Student: The target is a DUF4878 domain-containing protein from a Deltaproteobacteria bacterium.

Target sequence: MKTYSTLLGGIVGLMVLLTSGCGRDLSTAQGVTEEFVDHHYVTFDLQKAKAYAVSLALDKVNDEIRLTTGQKIDASTQKPRVNYRLLEKKEGERRASFLFEGTIQSDDGSSFTRKWLIAARKEGGQWRVSNFSESD

Starting minibinder: EERLSAEELFEAFAELLEYVAEVARQAGPDAGRFSLDEVYDELSDASNGNYEYVFRDYLTRLARLLESGDFDEESFERFLEEDREDLRFLLEDD

Here is the predicted structure of the unmutated complex.
Amino acid sequence: MKTYSTLLGGIVGLMVLLTSGCGRDLSTAQGVTEEFVDHHYVTFDLQKAKAYAVSLALDKVNDEIRLTTGQKIDASTQKPRVNYRLLEKKEGERRASFLFEGTIQSDDGSSFTRKWLIAARKEGGQWRVSNFSESD
Amino acid sequence: EERLSAEELFEAFAELLEYVAEVARQAGPDAGRFSLDEVYDELSDASNGNYEYVFRDYLTRLARLLESGDFDEESFERFLEEDREDLRFLLEDD
């Protein structure tokens, strides 16, 4: 009977190795924050971004959704290319903050940067983005 | 002209919030009549820029909570309990 356990362990181990590099750890403040940043700043999927937002962030995303009602943004919409890197983070037990530098590239090859300050907190045992701010 | 530290800016902001909260509890529907532009300008000047956008966001939310014809006391209390403490966390020195 030990042959079953060895084969099952091998199959599970192989499956884990094949999925290496999968998504973010949403049990952490940084994982939730980067998921929000991807949806809000990179792909402009405001409905998905909304799922990670509370408080000020939720109000802002709802305003953005309301202001873009009637516009169709989909995979065919031409969008700038956006990349980002984490500059600073501060993490506590119930609160965290993250400073990102976003680089926005237009189709004509021009680019510019922005700073994104993201505040996160735990609500109901889950990390959520509570505010996001942008500056030069 | 002397610049306030992040802690001093937070305490000035916290004192404003306590005053506004007291007025709002007593005034009811009239509570949303505060103009916070002068407070924002003062905090922005004292911060020398690095905290400007953070204070603007929290003052904007405060203004929204106060502008409604029906003051939402529960939302205001959540602002005091959670959002103010987020701001404190952002402004604390390491």
């Amino acid at each position: 009977m030990k042959t079953y356990s060895t084969l099952l362990g091998g199959i599970v181990g192989l499956m884990v190795l094949l999925t290496s590099g999968c998504g973010r750890d949403l049990s952490t403040a940084q994982g939730v924050t980067e998921e929000f940043v991807d949806h809000h700043y990179v792909t402009f999927d405001l409905q998905k971004a909304k799922a990670y937002a509370v408080s000020l962030a939720l109000d802002k995303v709802n305003d953005e959704i309301r202001l873009t009602t009637g516009q169709k943004i989909d995979a065919s919409t031409q969008k700038p290319r956006v990349n980002y890197r984490l500059l600073e983070k501060k993490e506590g037990e119930r609160r965290a903050s993250f400073l990102f530098e976003g680089t926005i590239q237009s189709d004509d090859g021009s680019s510019f940067t922005r700073k994104w300050l993201i505040a996160a907190r735990k609500e109901g045992g889950q990390w959520r983005v509570s505010n996001f701010s942008e500056s030069d | 002209e002397e610049r306030l530290s992040a802690e001093e800016l937070f305490e000035a902001f916290a004192e404003l919030l306590e005053y506004v909260a007291e007025v709002a509890r007593q005034a009811g529907p009239d509570a949303g009549r505060f103009s916070l532009d002068e407070v924002y300008d003062e905090l922005s000047d004292a911060s020398n820029g690095n905290y400007e956008y953070v204070f603007r966001d929290y003052l904007t939310r405060l203004a929204r909570l106060l502008e409604s014809g029906d003051f939402d006391e529960e939302s205001f209390e959540r602002f005091l309990e959670e959002d103010r403490e987020d701001l404190r966390f952002l402004l604390e020195d390491d």

All structures and changes in binding here are computed, and none is confirmed by measurement.

The first round mutates the binder's phenylalanine 89 to lysine. Phe89 rests against the target's Lys90, Glu91, Gly92, Arg95 and Ala96. Is predicted binding lower or higher?

Tutor: Far lower, with no reliable pose. Lysine probably cannot replace the ring's broad surface, and it brings positive charge near the target's Lys90 and Arg95. The starting design remains the incumbent, our best so far.

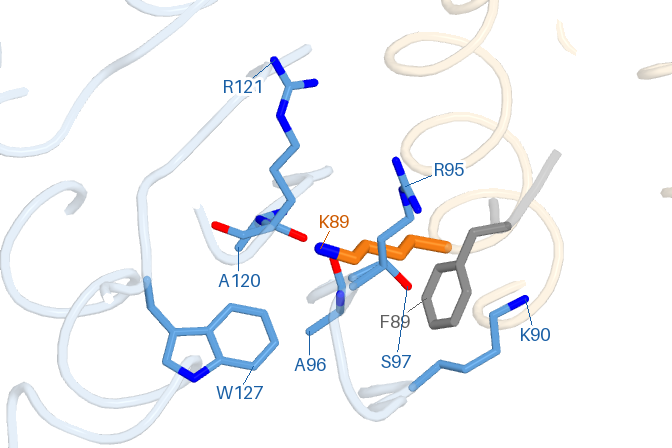
Phenylalanine 89 to lysine near the target's Lys90 and Arg95, with the old side chain gray, the new one orange and target residues blue. The close-ups each come from a single predicted structure, whose polar contacts are dashed; the text counts only contacts that most of the models share.

Student: Next come aspartate 57 to serine, glutamate 81 to aspartate and aspartate 86 to histidine. On the target, Asp57 pairs with Lys60, Glu81 grazes Arg95, and Asp86 pairs with Arg95 and Arg121. Does this strengthen or weaken the modelled complex?

Tutor: It weakens it greatly, leaving no credible placement. Removing acids that face basic residues is a plausible cause, though no single mutation can be blamed.

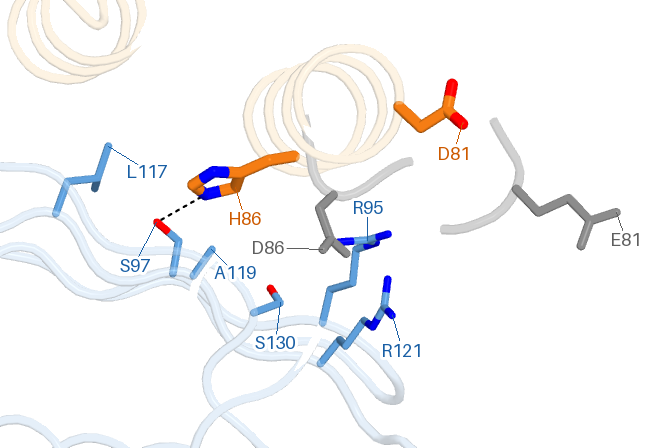
Aspartate 86 to histidine and glutamate 81 to aspartate, with the target's Arg95 and Arg121.

Student: How does arginine 61 to tyrosine alter predicted recognition? Arg61, in the third helix, touches the target's Ser55 and Leu56 and forms a salt bridge with its Asp59.

Tutor: Recognition improves, and this becomes the incumbent. Tyr61 gives up the salt bridge but lies against the same residues, suggesting that this patch favors a ring's surface over a charge.

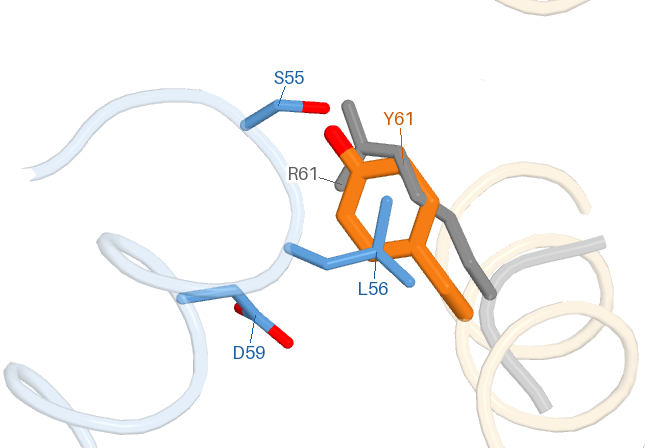
Arginine 61 to tyrosine beside the target's Ser55, Leu56 and Asp59.

Student: Take leucine 16 to isoleucine with asparagine 50 to arginine. Neither has lasting contact with the target. Is expected binding lower or higher?

Tutor: Essentially the same. The replacements also stay clear of the target, and neither is kept.

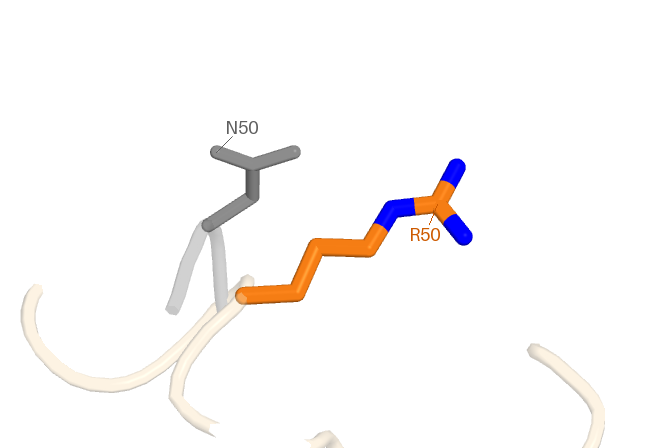
Asparagine 50 to arginine, with no target residue nearby.

Student: Now tyrosine 53 to phenylalanine, aspartate 83 to tyrosine and aspartate 86 to asparagine. Tyr53 touches the target's Ser133 and Ser135, and both aspartates pair with its Arg121. Is the predicted complex stronger or weaker?

Tutor: Weaker, so the incumbent stays. The binder shifts, and Phe53 meets the target's Leu99, Lys115 and Leu117. But Tyr83 loses contact and Asn86 only brushes the surface, so the missing salt bridges may outweigh the new packing.

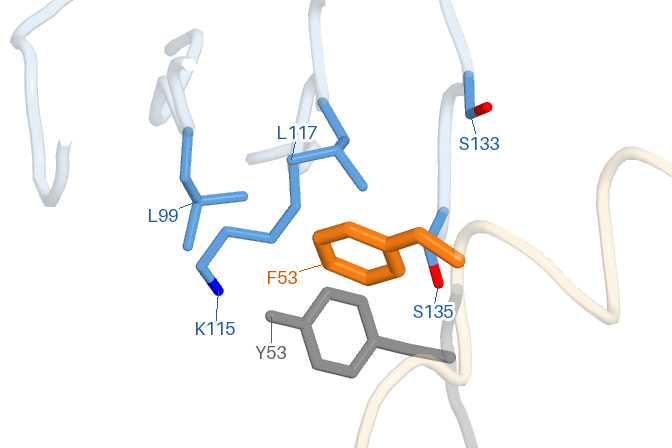
Tyrosine 53 to phenylalanine among the target's Leu99, Lys115, Leu117 and Ser135.

Student: What happens to computed recognition with alanine 6 to arginine, asparagine 50 to arginine and leucine 90 to threonine? Only Leu90 touches the target, at Leu117.

Tutor: It improves, and all three are carried forward. Thr90 keeps that contact and adds a hydrogen bond to the target's Ser97, whose Leu117 neighbor now also meets the binder's Val54. A small hydroxyl-bearing residue may suit this partly polar spot. The arginines make no steady contact, but threonine's effect is not isolated.

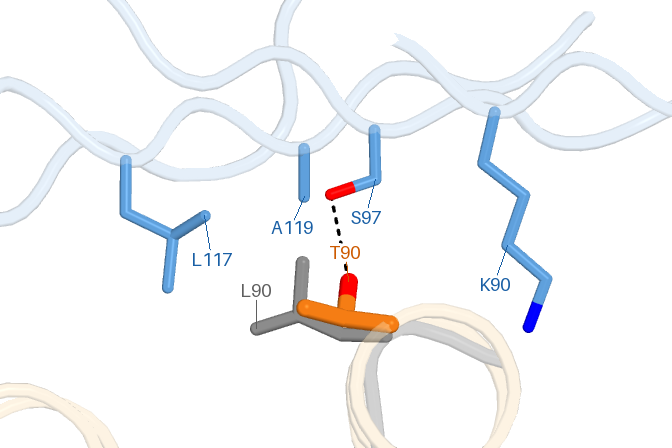
Leucine 90 to threonine beside the target's Ser97 and Leu117.

Student: Consider valine 54 to glutamine, tyrosine 58 to proline and glutamate 82 to glutamine. On the target, Val54 touches Leu117 and Ser133, Tyr58 touches Leu56 and Asn131, and Glu82 pairs with Arg94 and Arg95. Does predicted binding fall or rise?

Tutor: It falls steeply, and no dependable pose emerges. Proline could disrupt the third helix, while the glutamines remove a nonpolar side chain and a charge. Any of these might contribute.

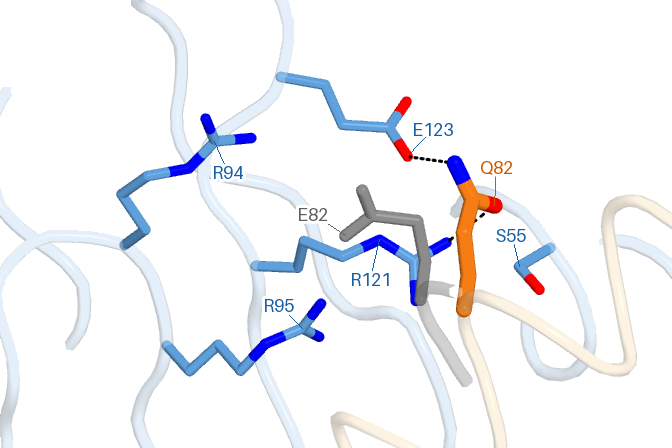
Glutamate 82 to glutamine near the target's Arg94, Arg95 and Arg121.

Student: Then glutamate 82 to valine, glutamate 85 to methionine and phenylalanine 89 to valine. All three contact the target's Arg95, Glu85 only faintly. Do they strengthen or weaken the modelled complex?

Tutor: They weaken it severely, with no convincing arrangement. The fourth helix loses both acids and a large ring, which probably leaves it poorly matched to that basic strand.

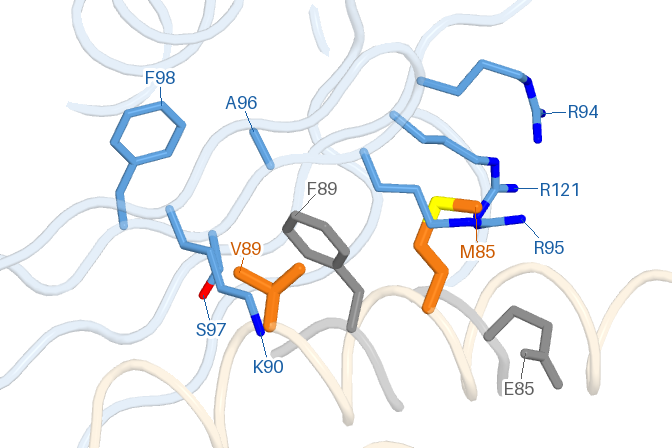
Phenylalanine 89 to valine and glutamate 85 to methionine, with the target's Lys90, Arg94 and Arg95.

Student: How does arginine 64 to tyrosine affect expected recognition? Arg64 forms salt bridges with the target's Asp59 and Asp63, though it sits near its Arg66.

Tutor: Recognition worsens. Tyr64 finds no stable partner, and the binder's Tyr61 loses touch with the target's Ser55. Unlike position 61, this site seems to need its positive charge, so arginine stays.

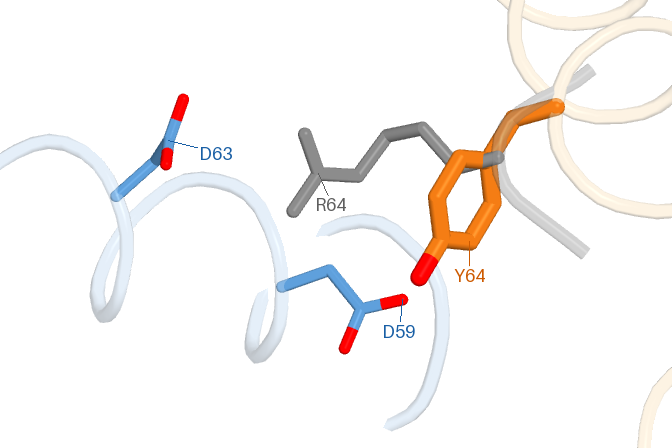
Arginine 64 to tyrosine opposite the target's Asp59 and Asp63.

Student: This round has tyrosine 61 to asparagine and aspartate 83 to glutamate. Both old residues contact the target's Ser55 and Leu56; Tyr61 also reaches its Asp59, and Asp83 its Arg121. Is computed binding lower or higher?

Tutor: Much lower. Glu83 preserves the aspartate's contacts, but Asn61 touches only the target's Leu56, and the binder's Arg64 loses its bridge to Asp59. That points toward the missing ring, without clearing the longer acid.

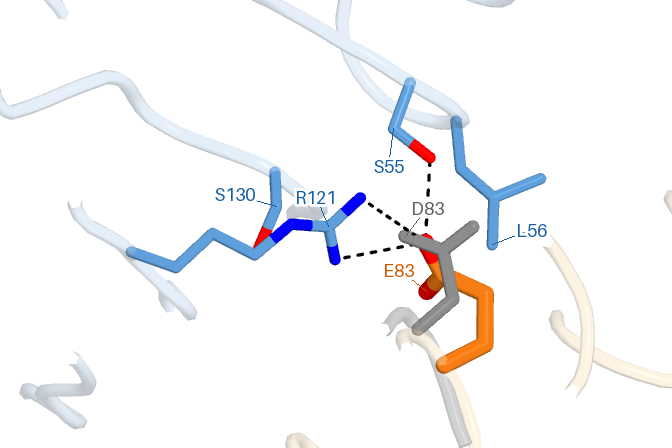
Aspartate 83 to glutamate beside the target's Ser55, Leu56 and Arg121.

Student: What about tyrosine 53 to lysine with glutamate 92 to methionine? Tyr53 lies along the target's Ser133, Glu134 and Ser135, and Glu92 makes a backbone hydrogen bond with its Lys90. Is the predicted complex stronger or weaker?

Tutor: Stronger, and both join the incumbent. Lys53 trades packing for a salt bridge with the target's Glu134, while Met92 retains the backbone bond. The charge pair is a likely explanation, although methionine may contribute.

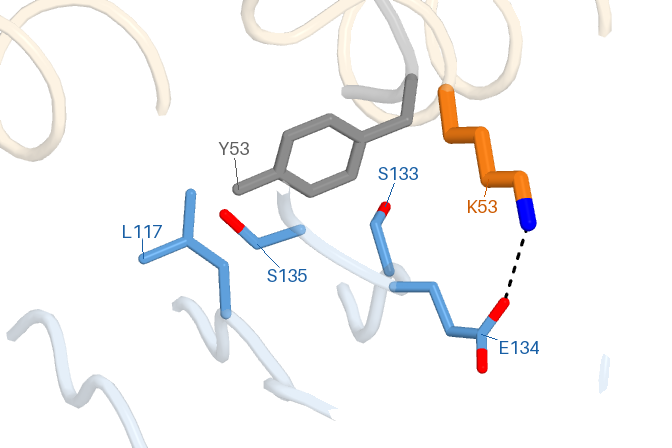
Tyrosine 53 to lysine near the target's Ser133, Glu134 and Ser135.

Student: Glu73, in the fourth helix, has no persistent contact with the target. How does glutamate 73 to leucine alter modelled recognition?

Tutor: It worsens, so glutamate stays. Leu73 makes no steady contact either, and the interface offers no explanation.

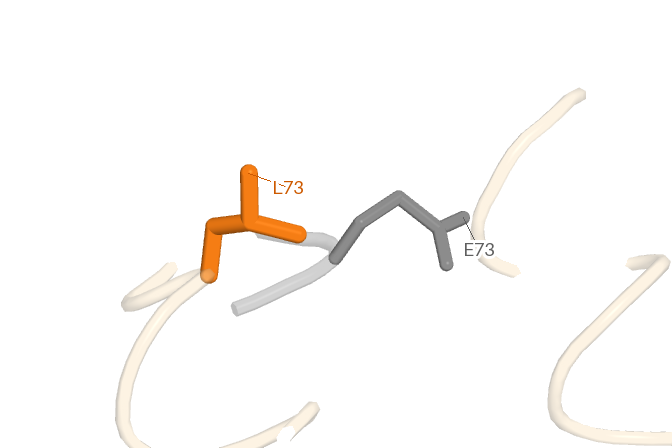
Glutamate 73 to leucine, away from the target.

Student: Is predicted binding lower or higher after alanine 27 to arginine and aspartate 94 to asparagine? Neither holds a contact in the incumbent.

Tutor: Neither; it is about the same. Both replacements remain unengaged and are not adopted.

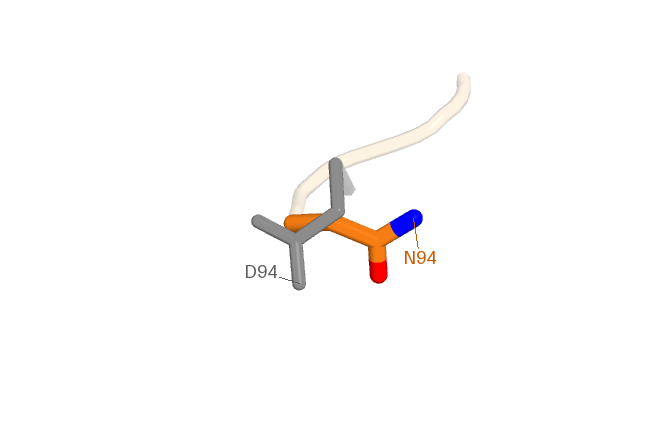
Aspartate 94 to asparagine, with no target residue close by.

Student: Next are aspartate 57 to glutamate and aspartate 86 to asparagine. Asp57 bonds with the target's Lys60 and Ser133, and Asp86 with its Arg95, Arg121 and Ser130. Do they strengthen or weaken the computed complex?

Tutor: They weaken it sharply, and the pose becomes unreliable. Asparagine lacks the charge to pair with arginines, and glutamate may be too long. Every variant replacing Asp86 so far fares worse, though always alongside other mutations.

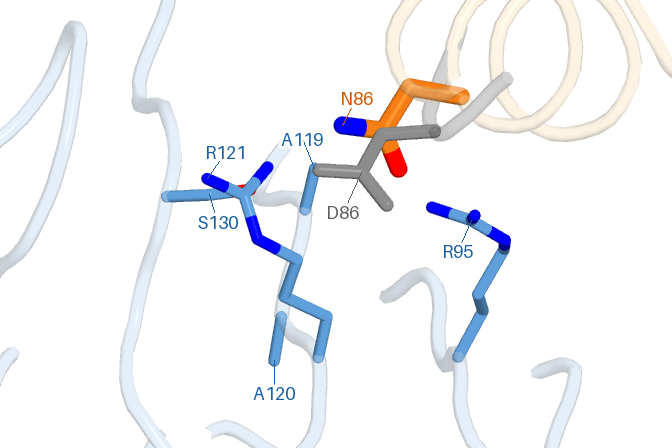
Aspartate 86 to asparagine near the target's Arg95, Arg121 and Ser130.

Student: How does tyrosine 58 to tryptophan change predicted recognition? Tyr58 nestles against the target's Leu56 and Asn131.

Tutor: It becomes far worse. Trp58 keeps only Leu56, the binder's Val54 and Asp57 lose the target's Ser133, and its Asp83 loses Leu56. The bulkier ring probably pushes these neighbors out of place.

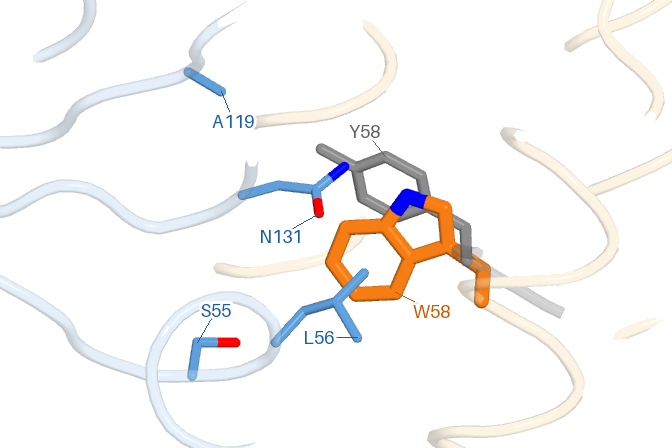
Tyrosine 58 to tryptophan beside the target's Leu56 and Asn131.

Student: Now serine 68 to alanine, arginine 78 to aspartate and aspartate 94 to asparagine, none steadily touching the target. Is expected binding lower or higher?

Tutor: Lower, so none is kept. Asn94 skims the target's Lys90, while contacts slip elsewhere, including the binder's Glu82 bridge to the target's Arg121. The cause is unclear and may be indirect.

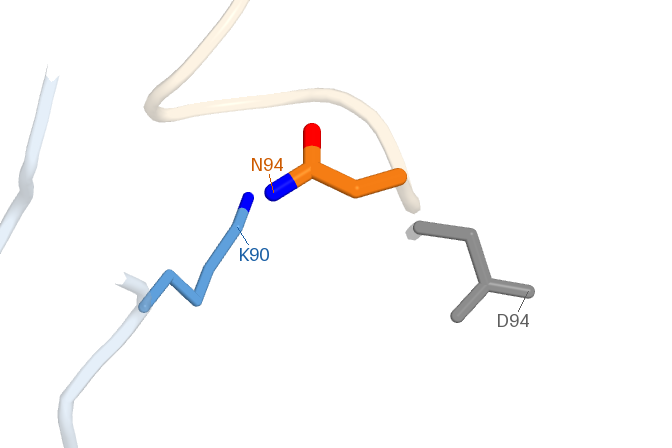
Aspartate 94 to asparagine near the target's Lys90.

Student: Does arginine 33 to lysine strengthen or weaken the modelled complex? Arg33 sits in a loop without lasting target contact.

Tutor: It does neither. Lysine keeps the charge and also stays off the interface, so the incumbent stands.

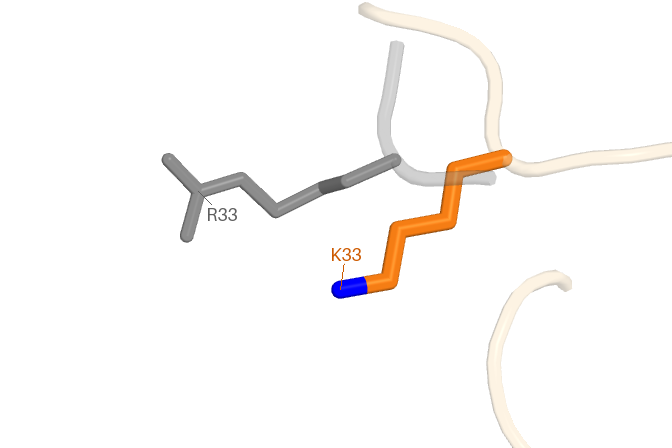
Arginine 33 to lysine, with no target residue in reach.

Student: Which design is best overall?

Tutor: The one carrying Arg6, Arg50, Lys53, Tyr61, Thr90 and Met92. It is predicted to bind far better than the start, with a confidently modelled interface.

Final sequence: EERLSREELFEAFAELLEYVAEVARQAGPDAGRFSLDEVYDELSDASNGRYEKVFRDYLTYLARLLESGDFDEESFERFLEEDREDLRFTLMDD

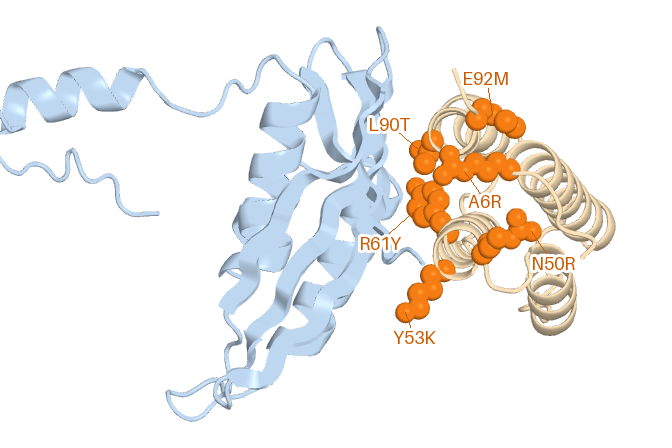
The final complex, with the target pale blue, the binder pale orange and side chains that differ from the start as orange spheres.

Student: What does this target want from a binder?

Tutor: The predictions favor acids at positions 82, 83 and 86 of the binder's fourth helix, facing the target's Arg94, Arg95 and Arg121, though that evidence comes from combined mutations. Nearby, they favor phenylalanine at 89 and probably threonine at 90, beside the target's Ser97.

On the third helix, they favor tyrosines at 58 and 61 around the target's Leu56, and arginine at 64 facing its Asp59 and Asp63. With less certainty, they favor lysine at 53 for the target's Glu134 and aspartate at 57 for its Lys60.

They argue against neutralizing the acidic cluster, putting lysine at 89 or tyrosine at 64, and enlarging 58 to tryptophan. Even positions away from the interface need care, as leucine at 73 suggests.